User: My target is a cyclic nucleotide-binding domain-containing protein from Thermotogota: MAPAGSDHKRCEDGEILFFQGEPDNRLYRLEGGTILLYIMFQKPKIISIVKESRFFGFAPICTGYHLYNAEVVGAARVEIFEYDPQEHAFQDTYYAGIFHDLKQFCREKLWGKPETEETEMWRLVSDLKAFKESFLVRFFPFQTVISTLKTWVSEGKLQQDQSKGSYRLVEER

My starting design is a 63-residue minibinder: MDKKREKAIEKFREVLLEVAGDDPEKREAVEKARAVALRIHRPGDLSEETIKELFDLFSKVFS

Computed backbone of the complex, before any changes:
């Protein structure tokens, strides 16, 4: 059950819902679309790709600040909740929902054992389905992106679109 | 410290203690996570190490 006062927002590709370090008193739930969660320090790190209905952006509840960025990929619809720790519905029902999603998030998207950049990149492109090379170089070394994409195209795993550095997952089977 | 934020941290601690139950290691992780959250007073306090520490502590609680 959601607290009173939630809003619904339709979001466009590339829109930043919140920035790492930003103070906030809002929590977000994905209704449809794709959200990329990532941290930007000396090296960028992808935390999670949200593609199913669940809460995200819970860090301000316990720290006052967002711990990661949230960026819309393609398009998204989100529900936005303002929270008040003294509100009864928030304390009893809303935390139960957040708690459930936080539990799933932590189990599935914690800092896992090191994976190769290729493995991380494949997970990302598999979730995106269609993407630009310029998007990947935000998170992975340029030469790794170029060589890996070339290899995946030659292996038939990706199809390269016109001359715009755009690629699409080959979904046959 | 912002009174609203302090109240939110305390309520979240109570929720995490329900997850931890009687497991002393999980309860300790909850208290450590609270301590970390309380020392974050501005965006500059959010180092990569601090963020990783928080996620590791949450992982311990939910293990």
């Amino acid at each position: 059950m959601a607290p009173a006062g939630s809003d619904h927002k339709r979001c466009e590709d590339g829109e930043i819902l919140f920035f790492q370090g930003e103070p906030d008193n809002r929590l977000y739930r994905l209704e449809g679309g794709t959200i990329l969660l990532y941290i930007m320090f000396q090296k960028p790190k992808i935390i999670s790709i949200v593609k199913e209905s669940r809460f995200f952006g819970f860090a301000p509840i316990c720290t006052g600040y967002h711990l990661y960025n949230a960026e819309v990929v393609g398009a998204a619809r989100v529900e936005i909740f303002e929270y008040d720790p003294q509100e009864h519905a928030f304390q009893d029902t809303y935390y139960a929902g957040i708690f459930h999603d936080l539990k799933q998030f932590c189990r599935e998207k914690l800092w896992g054992k090191p994976e190769t950049e290729e493995t991380e990149m494949w997970r990302l492109v598999s979730d995106l389905k269609a993407f630009k090379e310029s998007f990947l170089v935000r998170f992975f070394p340029f030469q790794t992106v170029i060589s890996t994409l070339k290899t995946w195209v030659s292996e038939g795993k990706l199809q390269q679109d016109q001359s715009k550095g755009s690629y699409r997952l080959v979904e046959e089977r | 410290m912002d009174k609203k934020r302090e109240k939110a941290i305390e309520k979240f601690r109570e929720v995490l203690l329900e997850v931890a139950g009687d497991d002393p290691e999980k309860r300790e992780a909850v208290e450590k996570a609270r301590a970390v959250a309380l020392r974050i007073h501005r965006p500059g306090d959010l180092s990569e190490e601090t963020i990783k520490e928080l996620f590791d502590l949450f992982s311990k609680v939910f293990s």

Where does it sit?

Reply: Its first and third helices cover a largely hydrophobic surface that includes target I61, C62, Y95, F99, L102 and F105. The loop before helix 3 lies against target Y65 and L67. All structures and binding changes here are computed predictions, not measurements.

User: Binder loop residue L46 rests on target Y65 and L67. Evaluate L46→Y: better binder, worse binder, or equivalent?

Reply: Equivalent, by prediction. The tyrosine keeps target L67, leaves Y65, reaches Q20 and F41, and hydrogen-bonds to the G21 backbone. Gains and losses may cancel. The starting design remains the current lead.

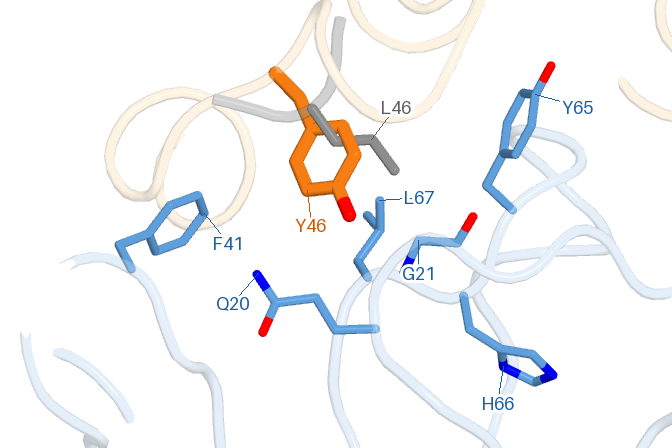
L46→Y, with the old side chain gray, the new one orange, and target Q20, G21, F41, Y65 and L67 blue. In every panel, a dashed line is a polar contact in that particular model; a bond that most other predictions lack is treated as absent in the text.

User: In binder helix 1, V15 touches target Y95 and F99, while the binder's loop residue G44 has no stable partner. Would V15→K/G44→K outcompete the current lead?

Reply: Yes, by a wide predicted margin. K15 keeps both aromatic contacts and adds a salt bridge to target D92. Lysine probably suits this spot because its hydrocarbon stem can lie on rings while its tip reaches the acid. K44 makes no lasting contact, though neither substitution is tested alone. Both carry forward.

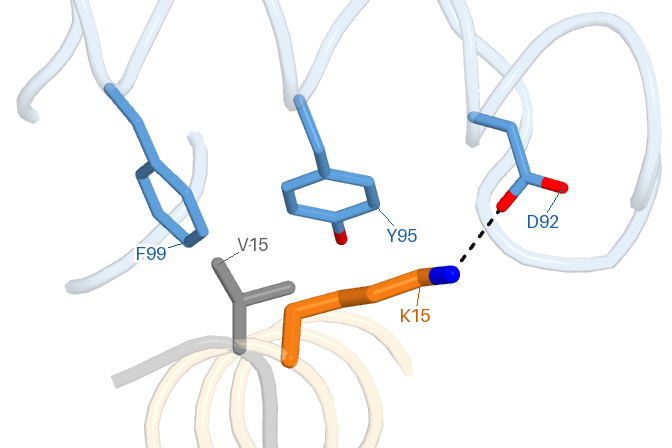
V15→K beside target D92, Y95 and F99.

User: Binder E48, in helix 3, leans on target F41. What is the expected affinity change for E48→M?

Reply: None to speak of is predicted. Methionine keeps target F41 and adds I39 and W111, but the extra hydrophobic contact brings no evident benefit. E48 stays.

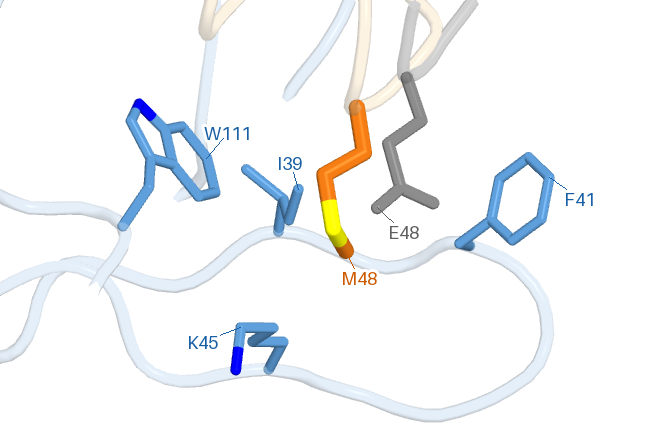
E48→M with target I39, F41, K45 and W111.

User: Binder K11, in helix 1, touches target Q91 and Y95, and A37, in helix 2, touches target T63. Is K11→G/A37→Q better, worse or equivalent?

Reply: Equivalent in the model, so neither is kept. G11 loses the lysine's contacts, while Q37 hydrogen-bonds to the backbone of target C62. They may offset each other, or both may matter little.

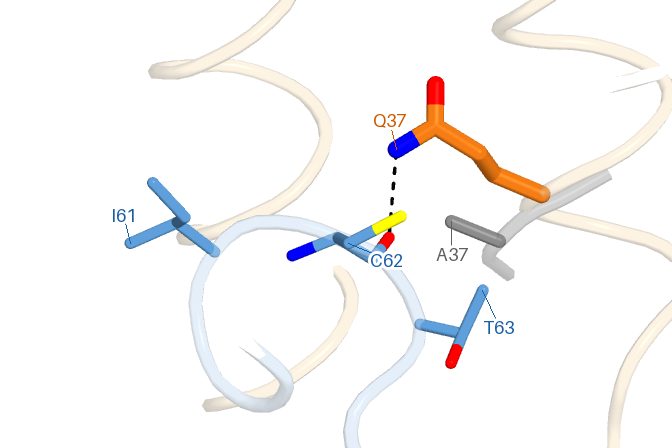
A37→Q near target I61, C62 and T63.

User: In binder helix 1, R5 hydrogen-bonds to the target's T63 backbone and touches its G64. Binder K4 grazes target P85, K7 grazes target P85 and Q86, and E48 meets target F41. Would K4→D/R5→M/K7→E/E48→P beat the current lead?

Reply: No, it is predicted to lose heavily, with no reliable placement on the target. Removing three positive charges from one helix end may hurt, but there are no trustworthy contacts to check.

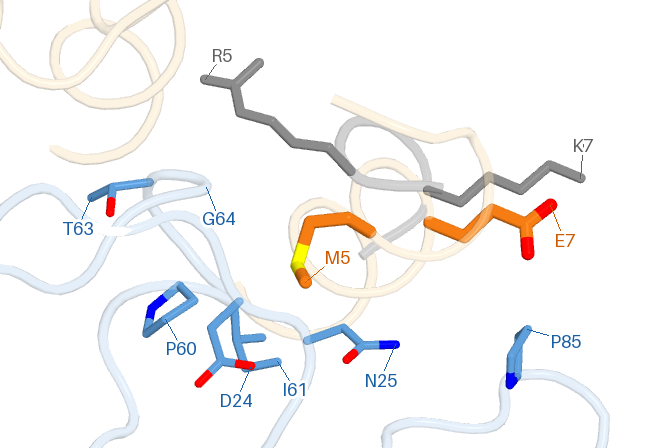
R5→M and K7→E with target D24, P60, T63, G64 and P85.

User: Binder loop residue R42 only brushes target Y65. How should R42→H change affinity?

Reply: Hardly at all, as modelled. Histidine brushes the same ring, suggesting a peripheral position. R42 stays.

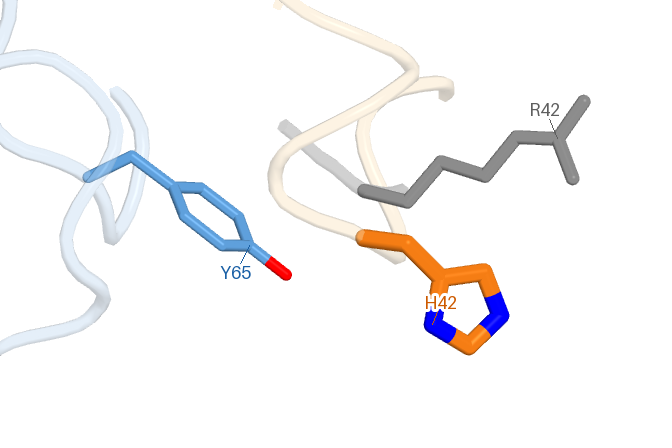
R42→H beside target Y65.

User: Binder K11 touches target Q91 and Y95, and its neighbour F12 nestles among target I61, C62, Y95 and F99. How does K11→M/F12→L rate?

Reply: As a worse predicted binder, so it is dropped. M11 lies on target P85 and Y95, while L12 retains only target C62 and Y95. Leucine may underfill the ring's space, although M11 could also be responsible.

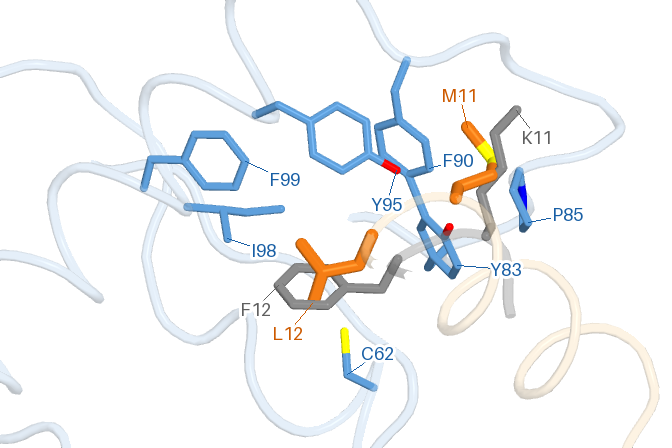
F12→L and K11→M with target C62, P85, Y95 and F99.

User: Binder R5 still contacts the target's T63 backbone and G64. Would R5→Q outcompete the current lead?

Reply: Yes, the prediction favors it, and it becomes the current lead. Glutamine keeps target G64 but loses the hydrogen bond, while binder F12 trades target Y95 for L102. These contacts do not clearly explain the gain.

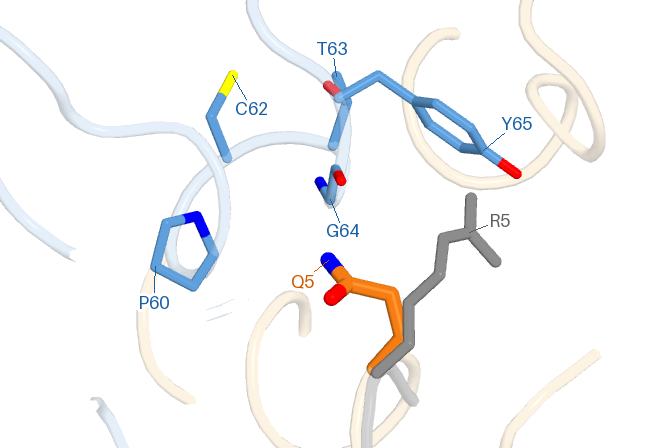
R5→Q near target P60, C62, T63 and G64.

User: Binder L46 lies on target Y65 and L67, and binder F58, in helix 3, on target C62. What affinity change is expected for L46→H/F58→A?

Reply: A predicted decrease, so the current lead stands. H46 keeps only target Y65, and A58 merely skims target C106. Lost hydrophobic packing at either position is a plausible cause.

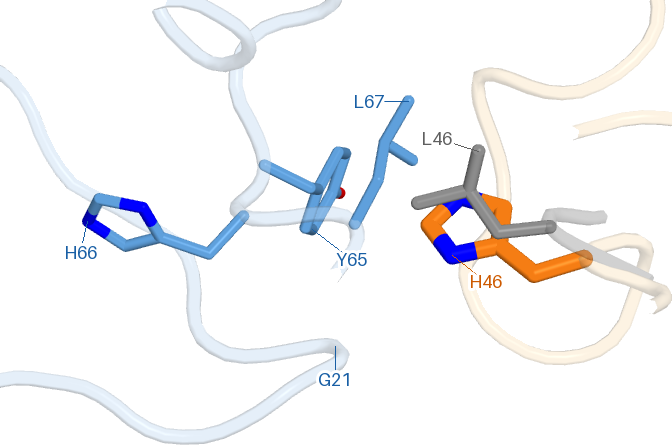
L46→H with target G21, Y65, H66 and L67.

User: Binder A37 touches target T63. In binder helix 3, F55 meets target F105 and W111, D56 has no regular partner, and S59 grazes target C106. Evaluate A37→M/F55→Y/D56→E/S59→A.

Reply: A better binder by prediction, and all four carry forward. M37 spans target C62 and T63. Y55 sits among target I39, I47, L67, L102 and F105, hydrogen-bonding to the L67 backbone. A59 meets target C106 and L110, while E56 stays free. Fuller packing probably helps, but no single substitution can take the credit.

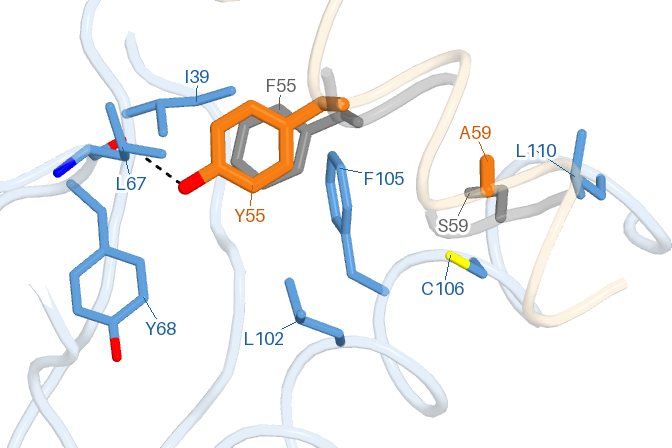
F55→Y and S59→A among target I39, L67, L102, F105, C106 and L110.

User: Binder M37 and Y55 sit as you describe, with K11 on target Y95 and E48 on target F41. Would K11→Q/M37→Q/E48→P/Y55→F outcompete this lead?

Reply: No, it is expected to lose. Q11 hydrogen-bonds to target Y83 and the P85 backbone, and Q37 to the target's C62 backbone. P48 scarcely reaches target F41, and F55 stays packed but lacks the hydroxyl's bond. The new polar contacts may not repay the cost of shedding water, though the cause is not isolated.

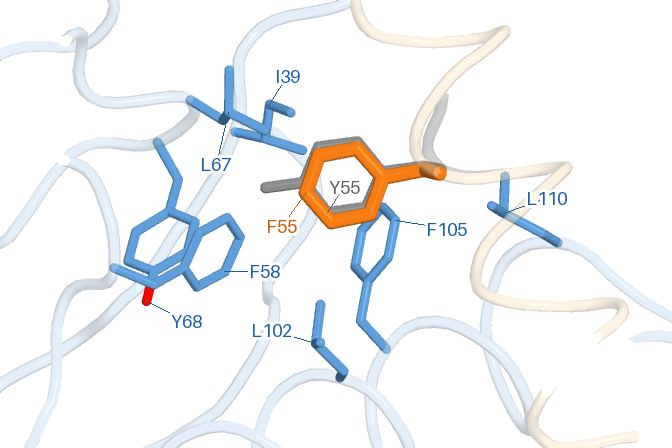
Y55→F among target I39, F58, L67, Y68, L102 and F105.

User: Binder A33, in helix 2, has no consistent contact, and loop residue P43 touches target Y65. Binder E48 meets target F41, and Y55 bonds to target L67. What is the expected affinity change for A33→I/P43→N/E48→P/Y55→F?

Reply: Essentially none is predicted, so the current lead stays. I33 and N43 make no stable contacts, P48 retains target F41, and F55 touches target I39, Y68, L102 and F105. The tyrosine's hydrogen bond appears dispensable in this mutant.

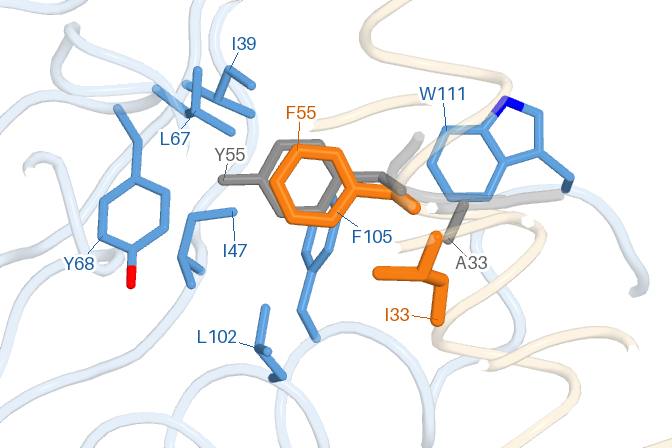
Y55→F and A33→I with target I39, L67, Y68, L102 and F105.

User: Binder Q5 now hydrogen-bonds to the target's P60 and C62 backbones and touches its T63. Binder I9 skims target C62, K15 pairs with target D92, and P43 meets target Y65. Is Q5→R/I9→V/K15→D/P43→V better, worse or equivalent?

Reply: Far worse in prediction, and it is discarded. No dependable binding arrangement emerges. Aspartate at 15 could repel target D92, and R5 reverses an earlier gain, but the other substitutions may contribute.

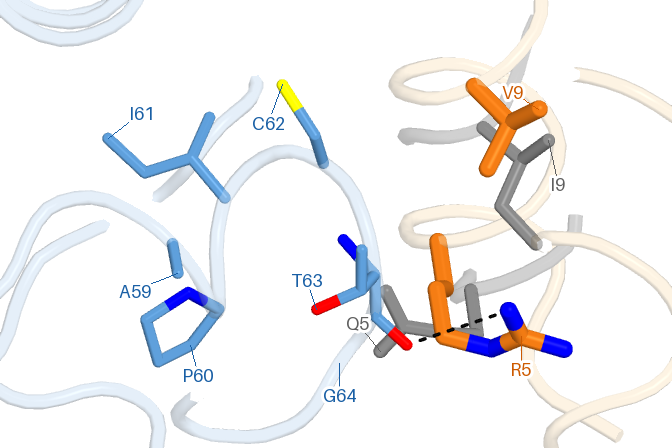
Q5→R and I9→V near target P60, I61, C62 and T63.

User: Binder K11 rests on target Y95. Would K11→F beat the current lead?

Reply: No, it is predicted to fall far behind. F11 touches target Q91 and Y95, but binder Y55 loses target I47 and its bond to L67, and binder F62 loses target C106. The bulky ring may shift how the whole binder sits.

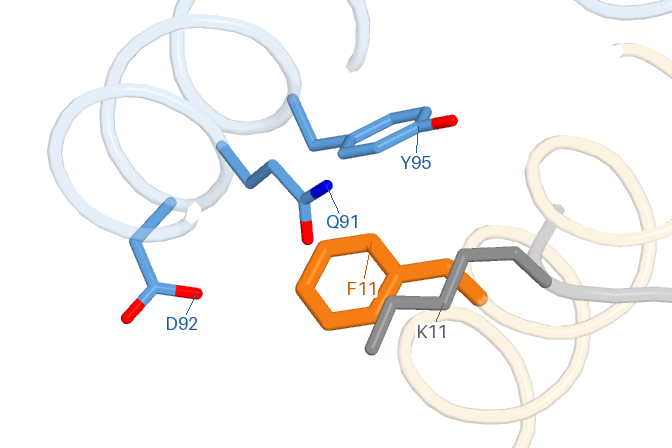
K11→F beside target Q91, D92 and Y95.

User: Binder Q5 bonds to target P60 and C62. In the binder loop, I40 touches target T63 and Y65, and R42 grazes the latter. Binder F62, in helix 3, covers target F99, L102, K103 and C106. What should Q5→E/I40→F/R42→N/F62→M do to affinity?

Reply: A large decrease is predicted, with no credible docked structure, so none is kept. Glutamate cannot donate hydrogen bonds as glutamine does, and methionine lacks the broad ring, but these explanations are tentative.

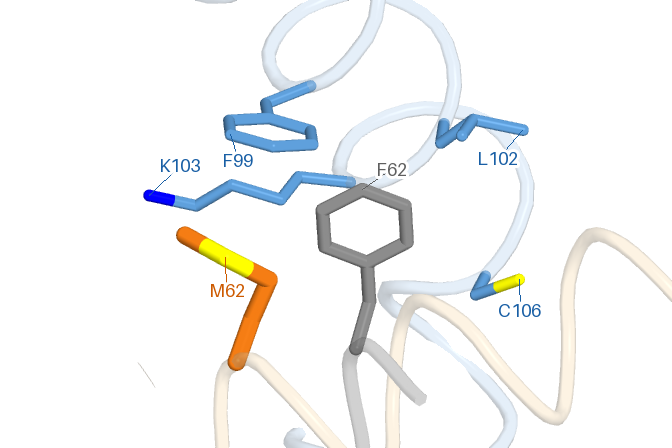
F62→M with target F99, L102, K103 and C106.

User: Binder Q5 holds those same backbone bonds, and I51, in helix 3, touches target Q20 and F41. Evaluate Q5→T/I51→Q.

Reply: A much worse binder in the model, so the current lead holds. T5 only brushes target T63, while Q51 hydrogen-bonds to target Q20 and keeps F41. Threonine may be too short to reach the backbone, and position 51 may prefer a nonpolar group.

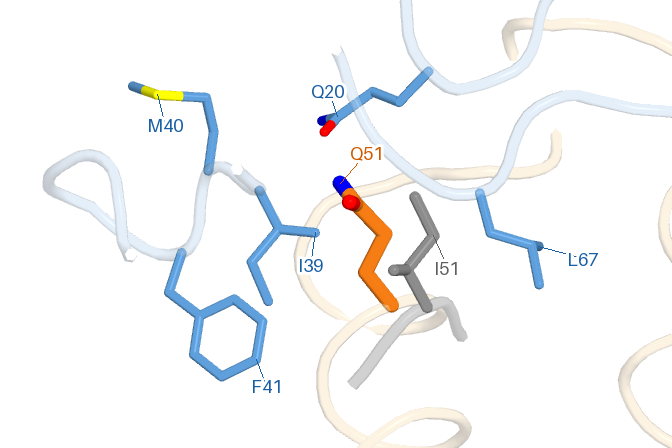
I51→Q near target Q20, I39, F41 and L67.

User: Binder K11 lies on target Y95, and E48 on target F41. Would K11→F/E48→P outcompete the current lead?

Reply: No, its predicted binding is weaker. F11 meets target F90 and Y95, and P48 keeps target F41. Binder F62 again loses target C106, consistent with a ring at 11 disturbing distant packing.

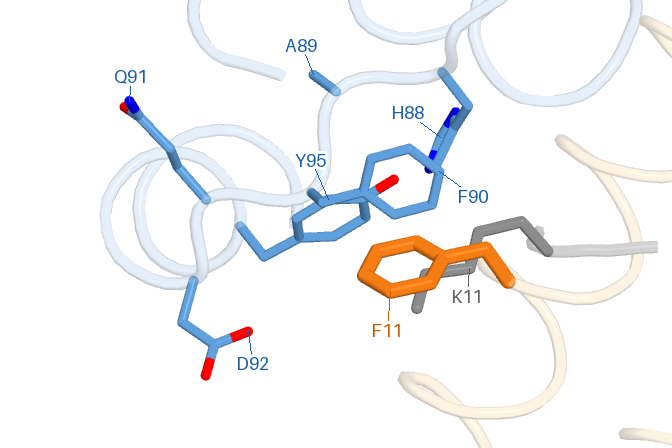
K11→F with target F90, Q91, D92 and Y95.

User: Which design comes out best overall?

Reply: The mutant carrying R5→Q/V15→K/A37→M/G44→K/F55→Y/D56→E/S59→A, predicted to bind far better than the start: MDKKQEKAIEKFREKLLEVAGDDPEKREAVEKARAVMLRIHRPKDLSEETIKELYELFAKVFS

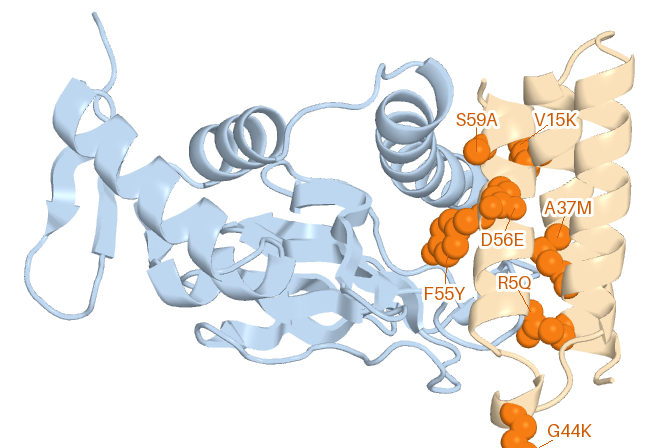
The final complex, with the target pale blue, the binder pale orange, and side chains that differ from the start as orange spheres.

User: What does this target want from a binder?

Reply: The predictions favor an aromatic core with well-placed polar residues at its edge. Binder F12, Y55, F58 and F62 cover the hydrophobic surface around target F99, L102 and F105, and phenylalanine can serve at 55 in at least one combination. Nonpolar binder M37, I40, L46, I51 and A59 extend that packing. At the edge, the favored choices are glutamine at 5, beside the target's P60 and C62 backbones, and lysine at 15, beside target D92. Only the glutamine's benefit is shown in isolation.

The clearest thing to avoid is phenylalanine at binder 11. Combined substitutions also caution against shrinking the rings at 12, 58 or 62, making 51 polar, or adding acidic residues at 4, 5, 7 or 15. Extra contacts at 46 or 48 alone bring no predicted gain.